Mutating a minibinder against a Bacillales SGNH hydrolase-type esterase

The target, an SGNH hydrolase-type esterase domain-containing protein from Bacillales, has this sequence: MENRVFYIALGDSLTAGVGASTHDRSFTASFFQAIKQTKECQYMNLGKSGRSSGELLQFLINSKIRDVLKRATHITITTGGIDMIRAYQNNVSFLEYVRTIQTLKQNLRHILRDITEANPNTQVFLMGLYNPGTLDHKLYELANKLIRRINKLYEETAKQFSVHTINPMDSFLNKPHLLADEVHPNDLGYRVISDLFLNKQKFAVPT

The starting binder is an 81-residue miniprotein: MSDEDDAALLFFLVYMELKRLKKNGELSKDDRFLRRLARKIVRMVRDGFRDLLRDDGDDDDDDDDDEDEMYEIVKEAYRDV

This is the structural model for those sequences.
Amino acid sequence: MENRVFYIALGDSLTAGVGASTHDRSFTASFFQAIKQTKECQYMNLGKSGRSSGELLQFLINSKIRDVLKRATHITITTGGIDMIRAYQNNVSFLEYVRTIQTLKQNLRHILRDITEANPNTQVFLMGLYNPGTLDHKLYELANKLIRRINKLYEETAKQFSVHTINPMDSFLNKPHLLADEVHPNDLGYRVISDLFLNKQKFAVPT
Amino acid sequence: MSDEDDAALLFFLVYMELKRLKKNGELSKDDRFLRRLARKIVRMVRDGFRDLLRDDGDDDDDDDDDEDEMYEIVKEAYRDV
Repeated sequence: MENRVFYIALGDSLTAGVGASTHDRSFTASFFQAIKQTKECQYMNLGKSGRSSGELLQFLINSKIRDVLKRATHITITTGGIDMIRAYQNNVSFLEYVRTIQTLKQNLRHILRDITEANPNTQVFLMGLYNPGTLDHKLYELANKLIRRINKLYEETAKQFSVHTINPMDSFLNKPHLLADEVHPNDLGYRVISDLFLNKQKFAVPT
Repeated sequence: MSDEDDAALLFFLVYMELKRLKKNGELSKDDRFLRRLARKIVRMVRDGFRDLLRDDGDDDDDDDDDEDEMYEIVKEAYRDV
């Protein structure tokens, strides 16, 4: 089927839609509704709250998951937020922060490699991080700079595999009304995210 | 990647390390302590940060200016904790 859509959403709590009032208000549901055709279309949400980048990589090793990926026409990926949140919440050392970022970069590379090797013809979209806010205004500004640097790592890694990137940082900057809790978007925040994916998909070069 | 982004990453990591040491009761305002911390961070950057940053420049090590620059970064970050 030339116009068939089979959308696989991979990732963490953002992909799972934590913070949305209903599943239909999640970014993945909105993205699917906007890209699906009148023909047979499928959507599979494989997000899991609390899933780290390393756990996503392990999830993708499963041969049944790889078989599903081979059929996908569109794949979205959210990962890495909990990796950085855990480092912050655990008050880790300088060296442990460096290791966390290095491990995240390596996991991203392996995830994208595994996906694109399983299906070189699918459109893949990787979303970067946003700053959910902090208790300290100085720390907020510093965290913004950190997140911009990390999002450059996402972009650099994605470029190696011809994967599209979504950068939500500026869309969430100083906008706490987009959040349902300390870290997760609400319905409005998820609409912002789905619009970012749709804009990228709309202008993506056909494969 | 820009030097500003790398500098911002470094400052964040230094700031968070100072906050960690302060919370643990291990932070001192003594100049000797701050200089010793700066030297330790320079060694960690040479071993870990280079791998993270992917910059392709060949730089000779054995440059004491890195320690003085790091000491200034540590002092500036200390003012904010």

The site is a mostly helical face of the target. One stretch supplies Phe94, Tyr97, Val98 and Ile101, another supplies Leu139, Leu142 and Leu146, and lysines and Arg149 border this hydrophobic surface. The binder lays its first helix across it, with support from its second helix, the following loop and Asp80 in its third helix. Every structure here is predicted, and every binding outcome is inferred from those structures without any measurement.

Each candidate carries one mutation and is compared with the reference, meaning the best design so far.

In our computational screen, phenylalanine 12 to tryptophan is predicted to weaken binding. Phe12, in the binder's first helix, sits among the target's Tyr97, Leu142, Ala143 and Leu146. Tryptophan keeps these neighbours and also reaches Leu139, so the larger ring probably fits less comfortably despite touching more.

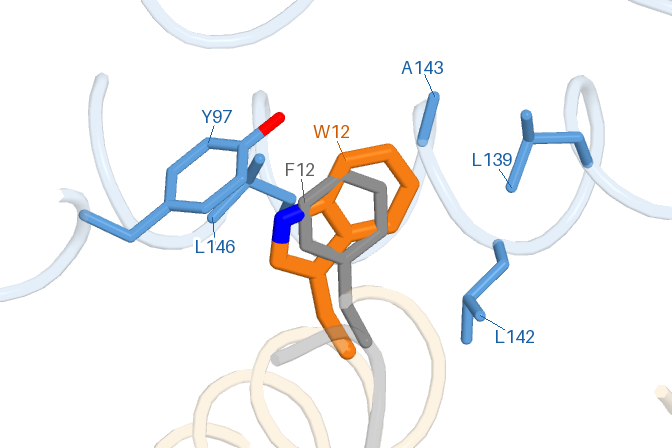
Phenylalanine 12 to tryptophan near Tyr97, Leu142 and Leu146, with the old side chain gray, the new one orange and target residues blue. In every panel, a dashed line is a polar contact in that particular model; a bond that most other predictions lack is treated as absent in the text.

The predicted outcome of phenylalanine 12 to histidine is a large loss of binding. The binder can no longer be placed reliably on the target. Histidine is smaller and more polar, a likely mismatch for this greasy pocket. Together with the tryptophan result, that suggests both size and hydrophobicity matter, and Phe12 stays.

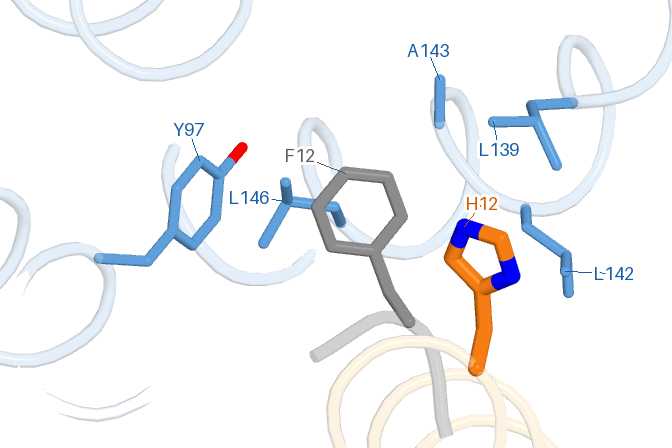
Phenylalanine 12 to histidine, with the target's Tyr97, Leu139, Leu142, Ala143 and Leu146.

Introduced into this binder, arginine 20 to tyrosine is a major setback for predicted binding. Arg20, further along the first helix, rests against Asn91 and Ser93 in a target loop. Tyrosine yields no trustworthy complex, perhaps because a rigid ring cannot follow that polar loop as a long, flexible, positive side chain can.

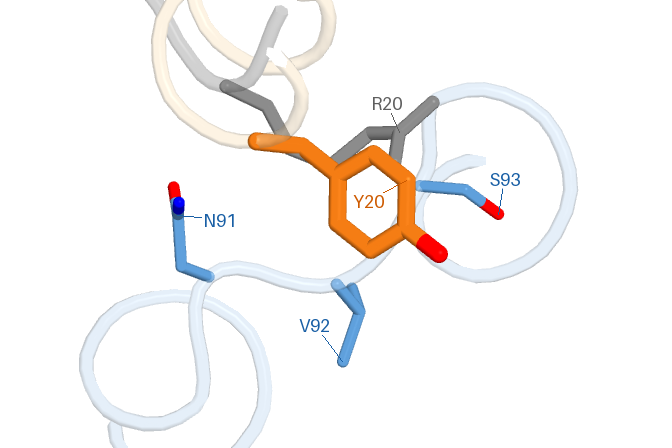
Arginine 20 to tyrosine beside the target's Asn91, Val92 and Ser93.

Our screen predicts that leucine 52 to tyrosine weakens binding severely. Leu52 lies in the loop after the binder's second helix, touching the target's Ile101 and Gln102 while its backbone hydrogen-bonds to Lys105. With tyrosine the binding arrangement becomes uncertain, and I suspect the ring is too bulky for the space.

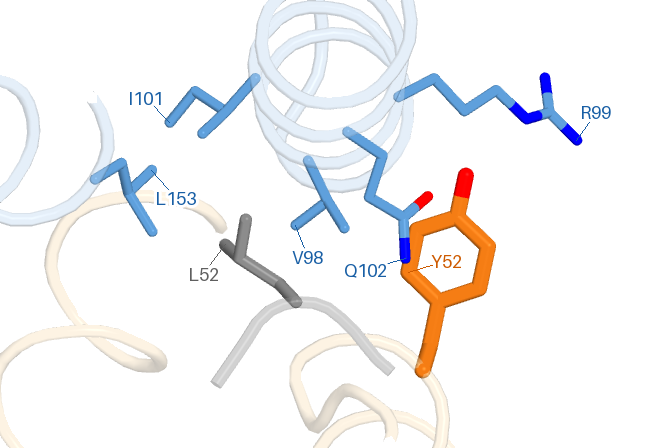
Leucine 52 to tyrosine, overlaid on the earlier pose near the target's Val98, Ile101, Gln102 and Leu153.

For leucine 53 to glutamate, the computed outcome is a loss of binding. This loop leucine only grazes the target's Arg149, and glutamate only grazes Lys105. Elsewhere, the binder's Asp80 loses its contact and salt bridge with the target's Lys138. That may contribute, though the link to position 53 is unclear.

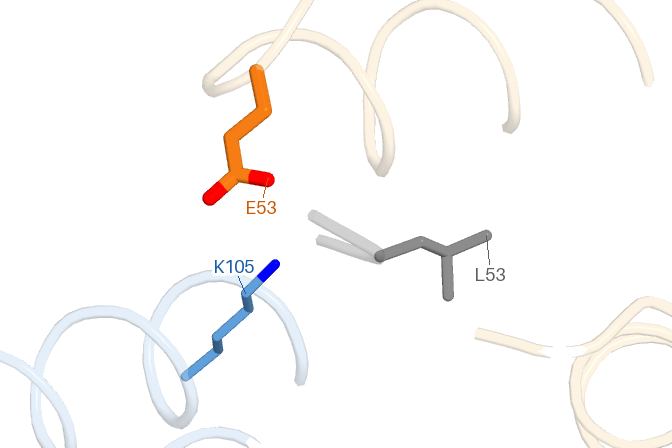
Leucine 53 to glutamate near the target's Lys105, with the old binder overlaid on the new pose.

Glycine 48 to arginine is a setback for modelled binding. Gly48 ends the binder's second helix and makes a backbone hydrogen bond to the target's Gln102. Arginine finds no lasting partner, and the binder shifts. Its Ile41 and Met44 leave the target's Phe94, and its Phe49 leaves Val98. The binder's Val14 and Met70 reach Phe94 instead, and the Leu52 backbone bonds to Gln102, but these replacements apparently fall short.

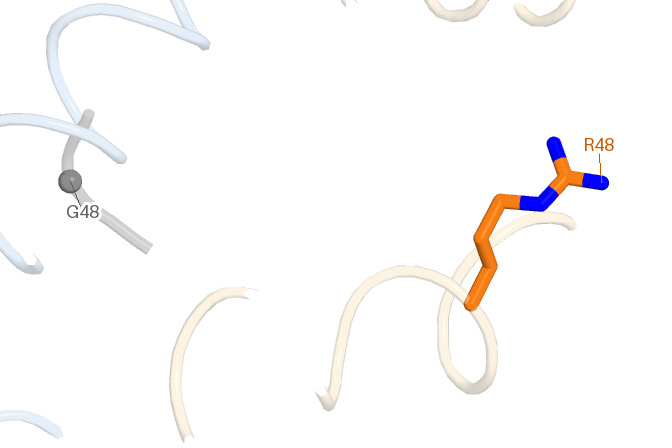
Glycine 48 to arginine, with the old binder overlaid on the new pose and no target residue close enough to draw.

In the screen, isoleucine 41 to leucine is predicted to strengthen binding greatly. Both side chains, in the binder's second helix, touch the target's Phe94, so the contact changes lie elsewhere. The binder's Leu13 and Phe49 now reach the target's Ile101, while Gly48 gives up its bond to Gln102 and Leu52 leaves Ile101 and Gln102. Leucine branches further from the backbone and generally suits helices better, which may let the hydrophobic face settle more snugly. This candidate becomes the reference.

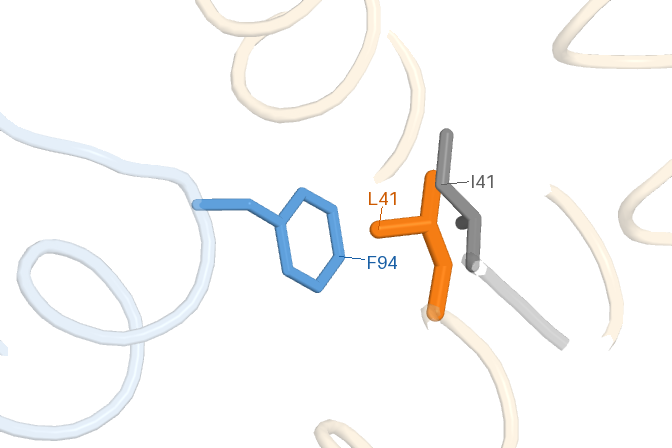
Isoleucine 41 to leucine next to the target's Phe94.

The expected outcome of leucine 53 to phenylalanine is weaker binding. The leucine's faint contact with the target's Arg149 disappears, and the ring finds nothing stable in exchange. Both an acid and an aromatic fare worse at this loop position, for reasons that such sparse contacts don't reveal.

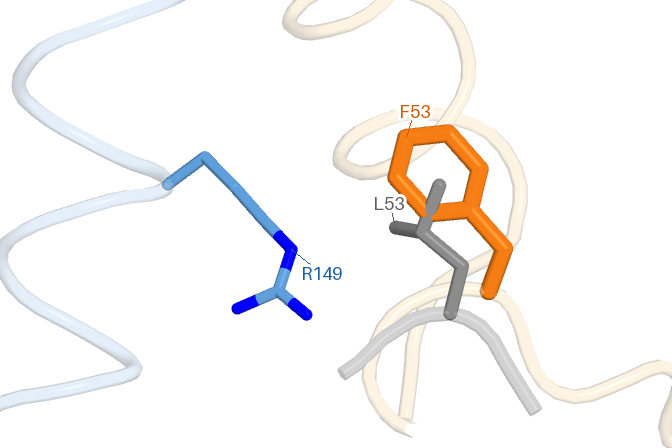
Leucine 53 to phenylalanine near the target's Arg149.

Introduced into the reference, serine 2 to aspartate is a neutral change for predicted binding. Neither residue holds a contact with the target from this loop at the binder's N-terminus, so the added charge seems to have nothing to act on. The mutation is not carried forward.

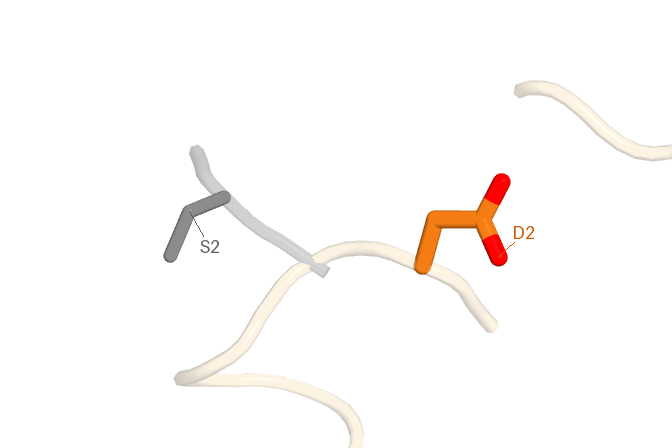
Serine 2 to aspartate, with the old binder overlaid on the new pose and no target residue within drawing range.

Our screen predicts weaker binding for leucine 9 to alanine. Leu9, in the first helix, lies against the target's Leu146 and Arg149. Alanine still touches both, but the binder's Leu13 loses the target's Ile101. A methyl group presumably fills too little of the space to keep the surrounding packing intact.

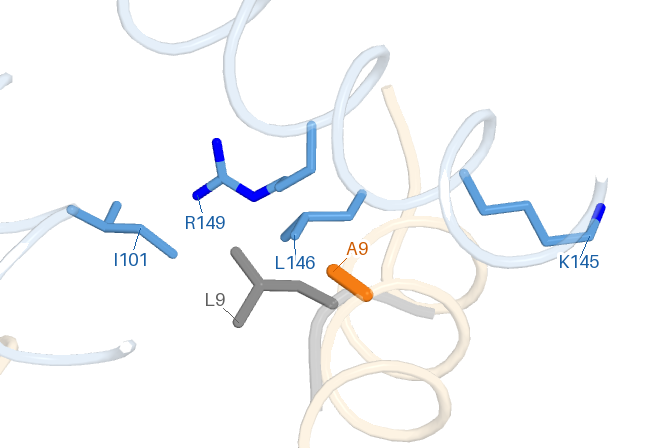
Leucine 9 to alanine, with the target's Ile101, Lys145, Leu146 and Arg149.

The modelled outcome of aspartate 5 to tyrosine is a loss of binding. Asp5, early in the first helix, forms a salt bridge with the target's Lys152. Tyrosine has no charge to continue that pairing and merely brushes Arg149, which likely accounts for the loss.

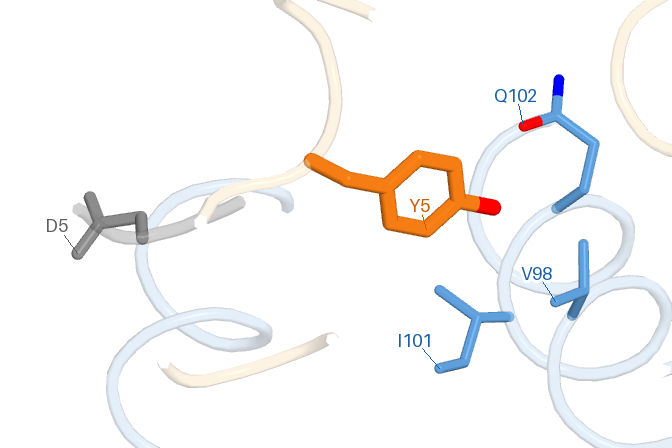
Aspartate 5 to tyrosine, with the old binder overlaid on the new pose and the target's Val98, Ile101 and Gln102 drawn.

Arginine 20 to aspartate is a severe setback for predicted binding. No dependable complex emerges once the arginine lying along the target's Asn91 and Ser93 becomes short and acidic. Since tyrosine also fares badly, arginine's reach, its charge or both seem important, and these candidates cannot separate the two.

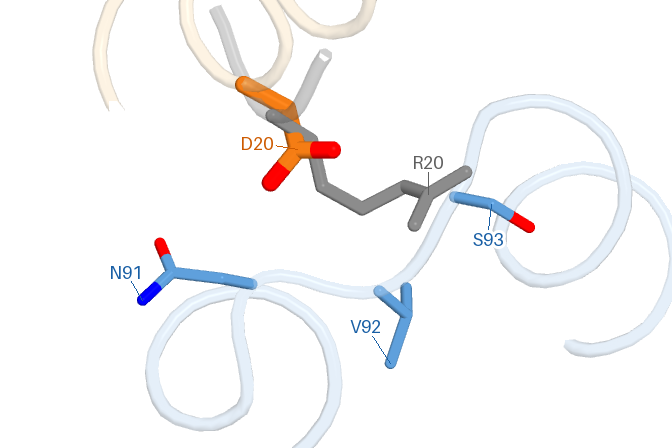
Arginine 20 to aspartate beside the target's Asn91, Val92 and Ser93.

In the screen, aspartate 5 to glutamate is predicted to leave binding about unchanged. Glutamate preserves the salt bridge to the target's Lys152, and its longer chain leans against Arg149. Set beside the tyrosine result, this suggests that negative charge matters more here than exact length. The reference keeps Asp5.

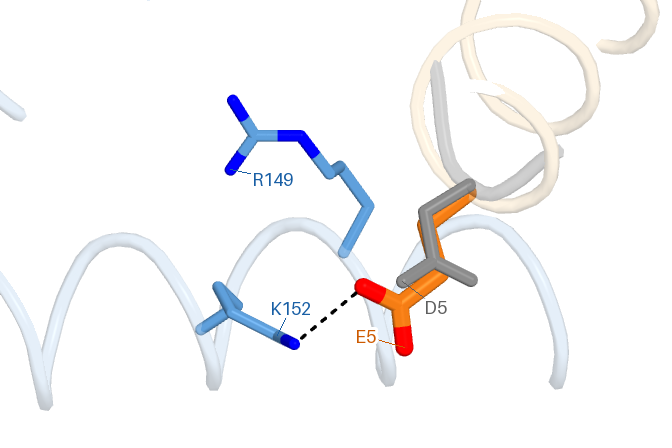
Aspartate 5 to glutamate near the target's Arg149 and Lys152.

The computed outcome of leucine 13 to lysine is a steep loss of binding. Leu13 points from the middle of the first helix into the target's Phe94, Tyr97 and Ile101. With lysine, the binder has no convincing position on the target, plausibly because burying a charge among those side chains is costly.

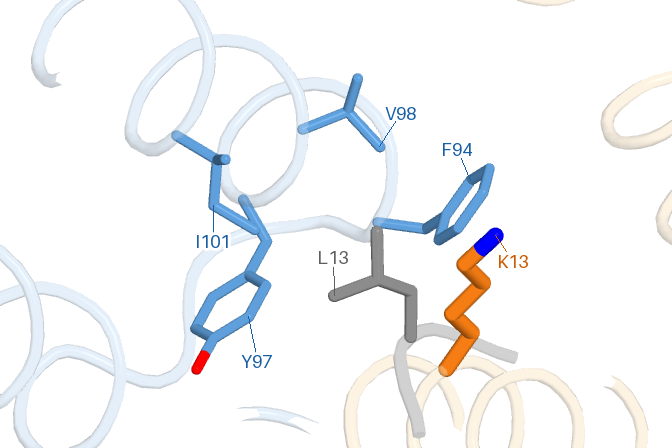
Leucine 13 to lysine among the target's Phe94, Tyr97, Val98 and Ile101.

Introduced into the reference, leucine 52 to valine is an improvement for predicted binding. In this background, Leu52 rests on the target's Arg149 and bonds to it through the backbone. Valine keeps that bond and nestles against Ile101, Gln102 and Leu153. Nearby, the binder's Arg50 gains a backbone hydrogen bond to Gln102, and its Asp51 meets Lys105. A compact side chain seems to let the loop lie closer, consistent with the earlier trouble with tyrosine. This candidate becomes the reference, carrying Leu41 along.

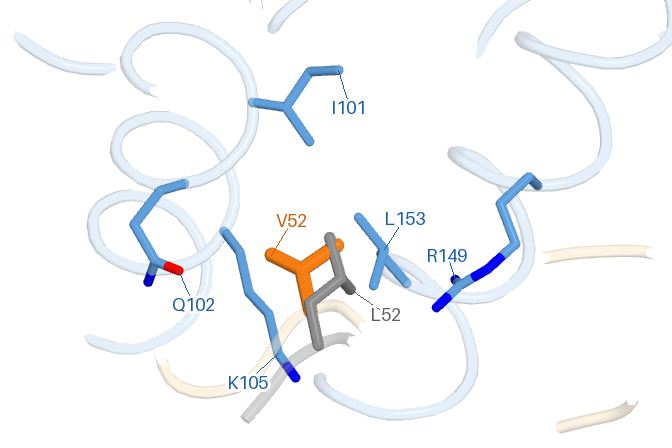
Leucine 52 to valine, with the target's Ile101, Gln102, Lys105, Arg149 and Leu153.

On this new background, our screen predicts that glycine 48 to arginine weakens binding sharply. Gly48 now only skims the target's Val98 and Gln102. Arginine does reach Val98, but the binder's Arg50 and Asp51 lose their hydrogen bonds to Gln102, and Asp51 no longer rests on Lys105. In both backgrounds, then, glycine's small size or backbone freedom may be what lets the helix end and loop sit well.

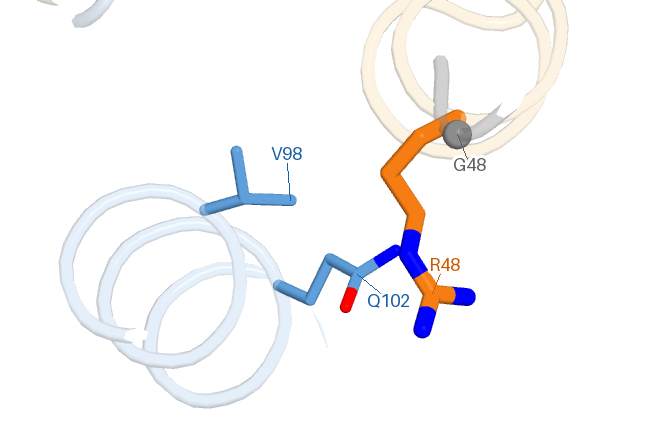
Glycine 48 to arginine near the target's Val98 and Gln102.

The predicted outcome of alanine 8 to isoleucine is a large loss of binding. Both residues, in the first helix, touch the target's Lys145, so the contacts don't explain it. Crowding by a branched side chain is one possibility.

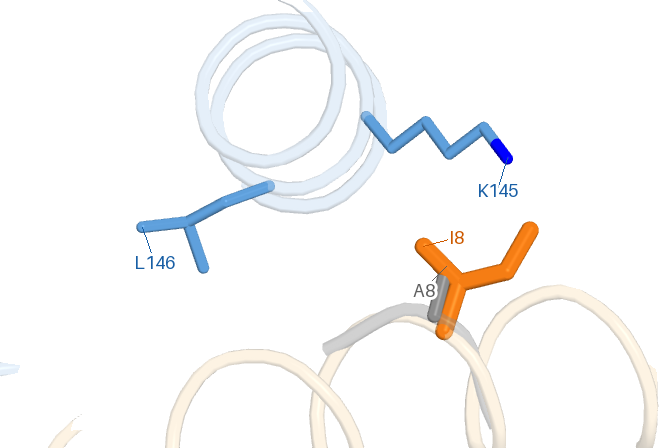
Alanine 8 to isoleucine beside the target's Lys145 and Leu146.

Methionine 16 to isoleucine is a setback for modelled binding. From the first helix, Met16 spans the target's Tyr88, Tyr97 and Leu139. Isoleucine keeps the latter two but misses Tyr88, and the binder's Asp5 loses its salt bridge to Lys152. Methionine's longer, flexible chain appears better suited to the gap.

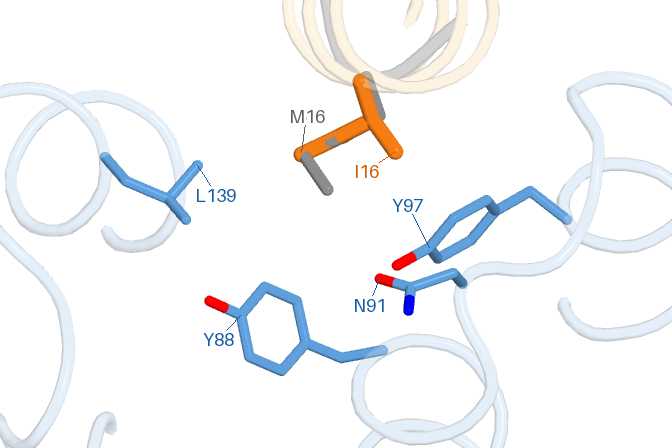
Methionine 16 to isoleucine, with the target's Tyr88, Asn91, Tyr97 and Leu139.

The best design overall combines isoleucine 41 to leucine with leucine 52 to valine. It is predicted to bind far better than the starting binder, with a confidently modelled interface, and its sequence is: MSDEDDAALLFFLVYMELKRLKKNGELSKDDRFLRRLARKLVRMVRDGFRDVLRDDGDDDDDDDDDEDEMYEIVKEAYRDV

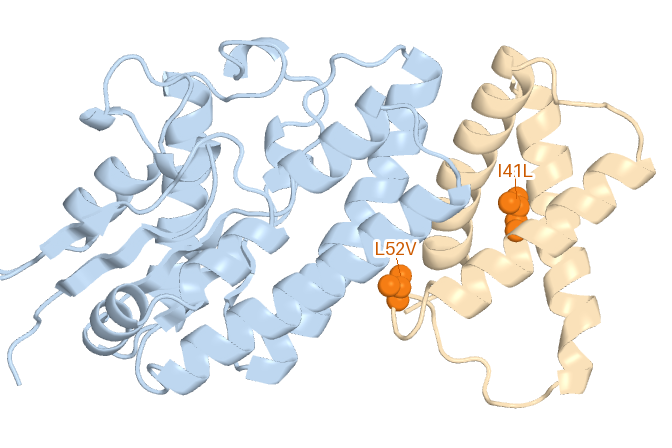
The final complex, with the target pale blue, the binder pale orange and the side chains that differ from the start as orange spheres.

For this target, the predictions favor a closely fitted hydrophobic first helix. On the binder, that means phenylalanine at 12 for the pocket between the target's Tyr97 and Leu146, leucines at 9 and 13, and methionine at 16 reaching Tyr88. Leucine is preferred at 41, beside the target's Phe94, and a compact valine at 52, against Ile101, Gln102 and Leu153. The binder's Phe11, Tyr15, Met44, Val45 and Phe49 add to the hydrophobic surface, though no candidate tests them.

Around the edge, the predictions favor either acidic residue at binder position 5 for the target's Lys152, and arginine at 20 along the Asn91 loop. The modelled complex also pairs the binder's Asp6 with Arg149 and its Asp80 with Lys138, and its Glu17 hydrogen-bonds to the Phe94 backbone. Alanine at 8, glycine at 48 and leucine at 53 are best left as they are. The changes to avoid are polar or charged side chains at 12 and 13, shrinking the side chain at 9, and extra bulk at 8, 12, 48 or 52, even when the bigger residue reaches more of the target.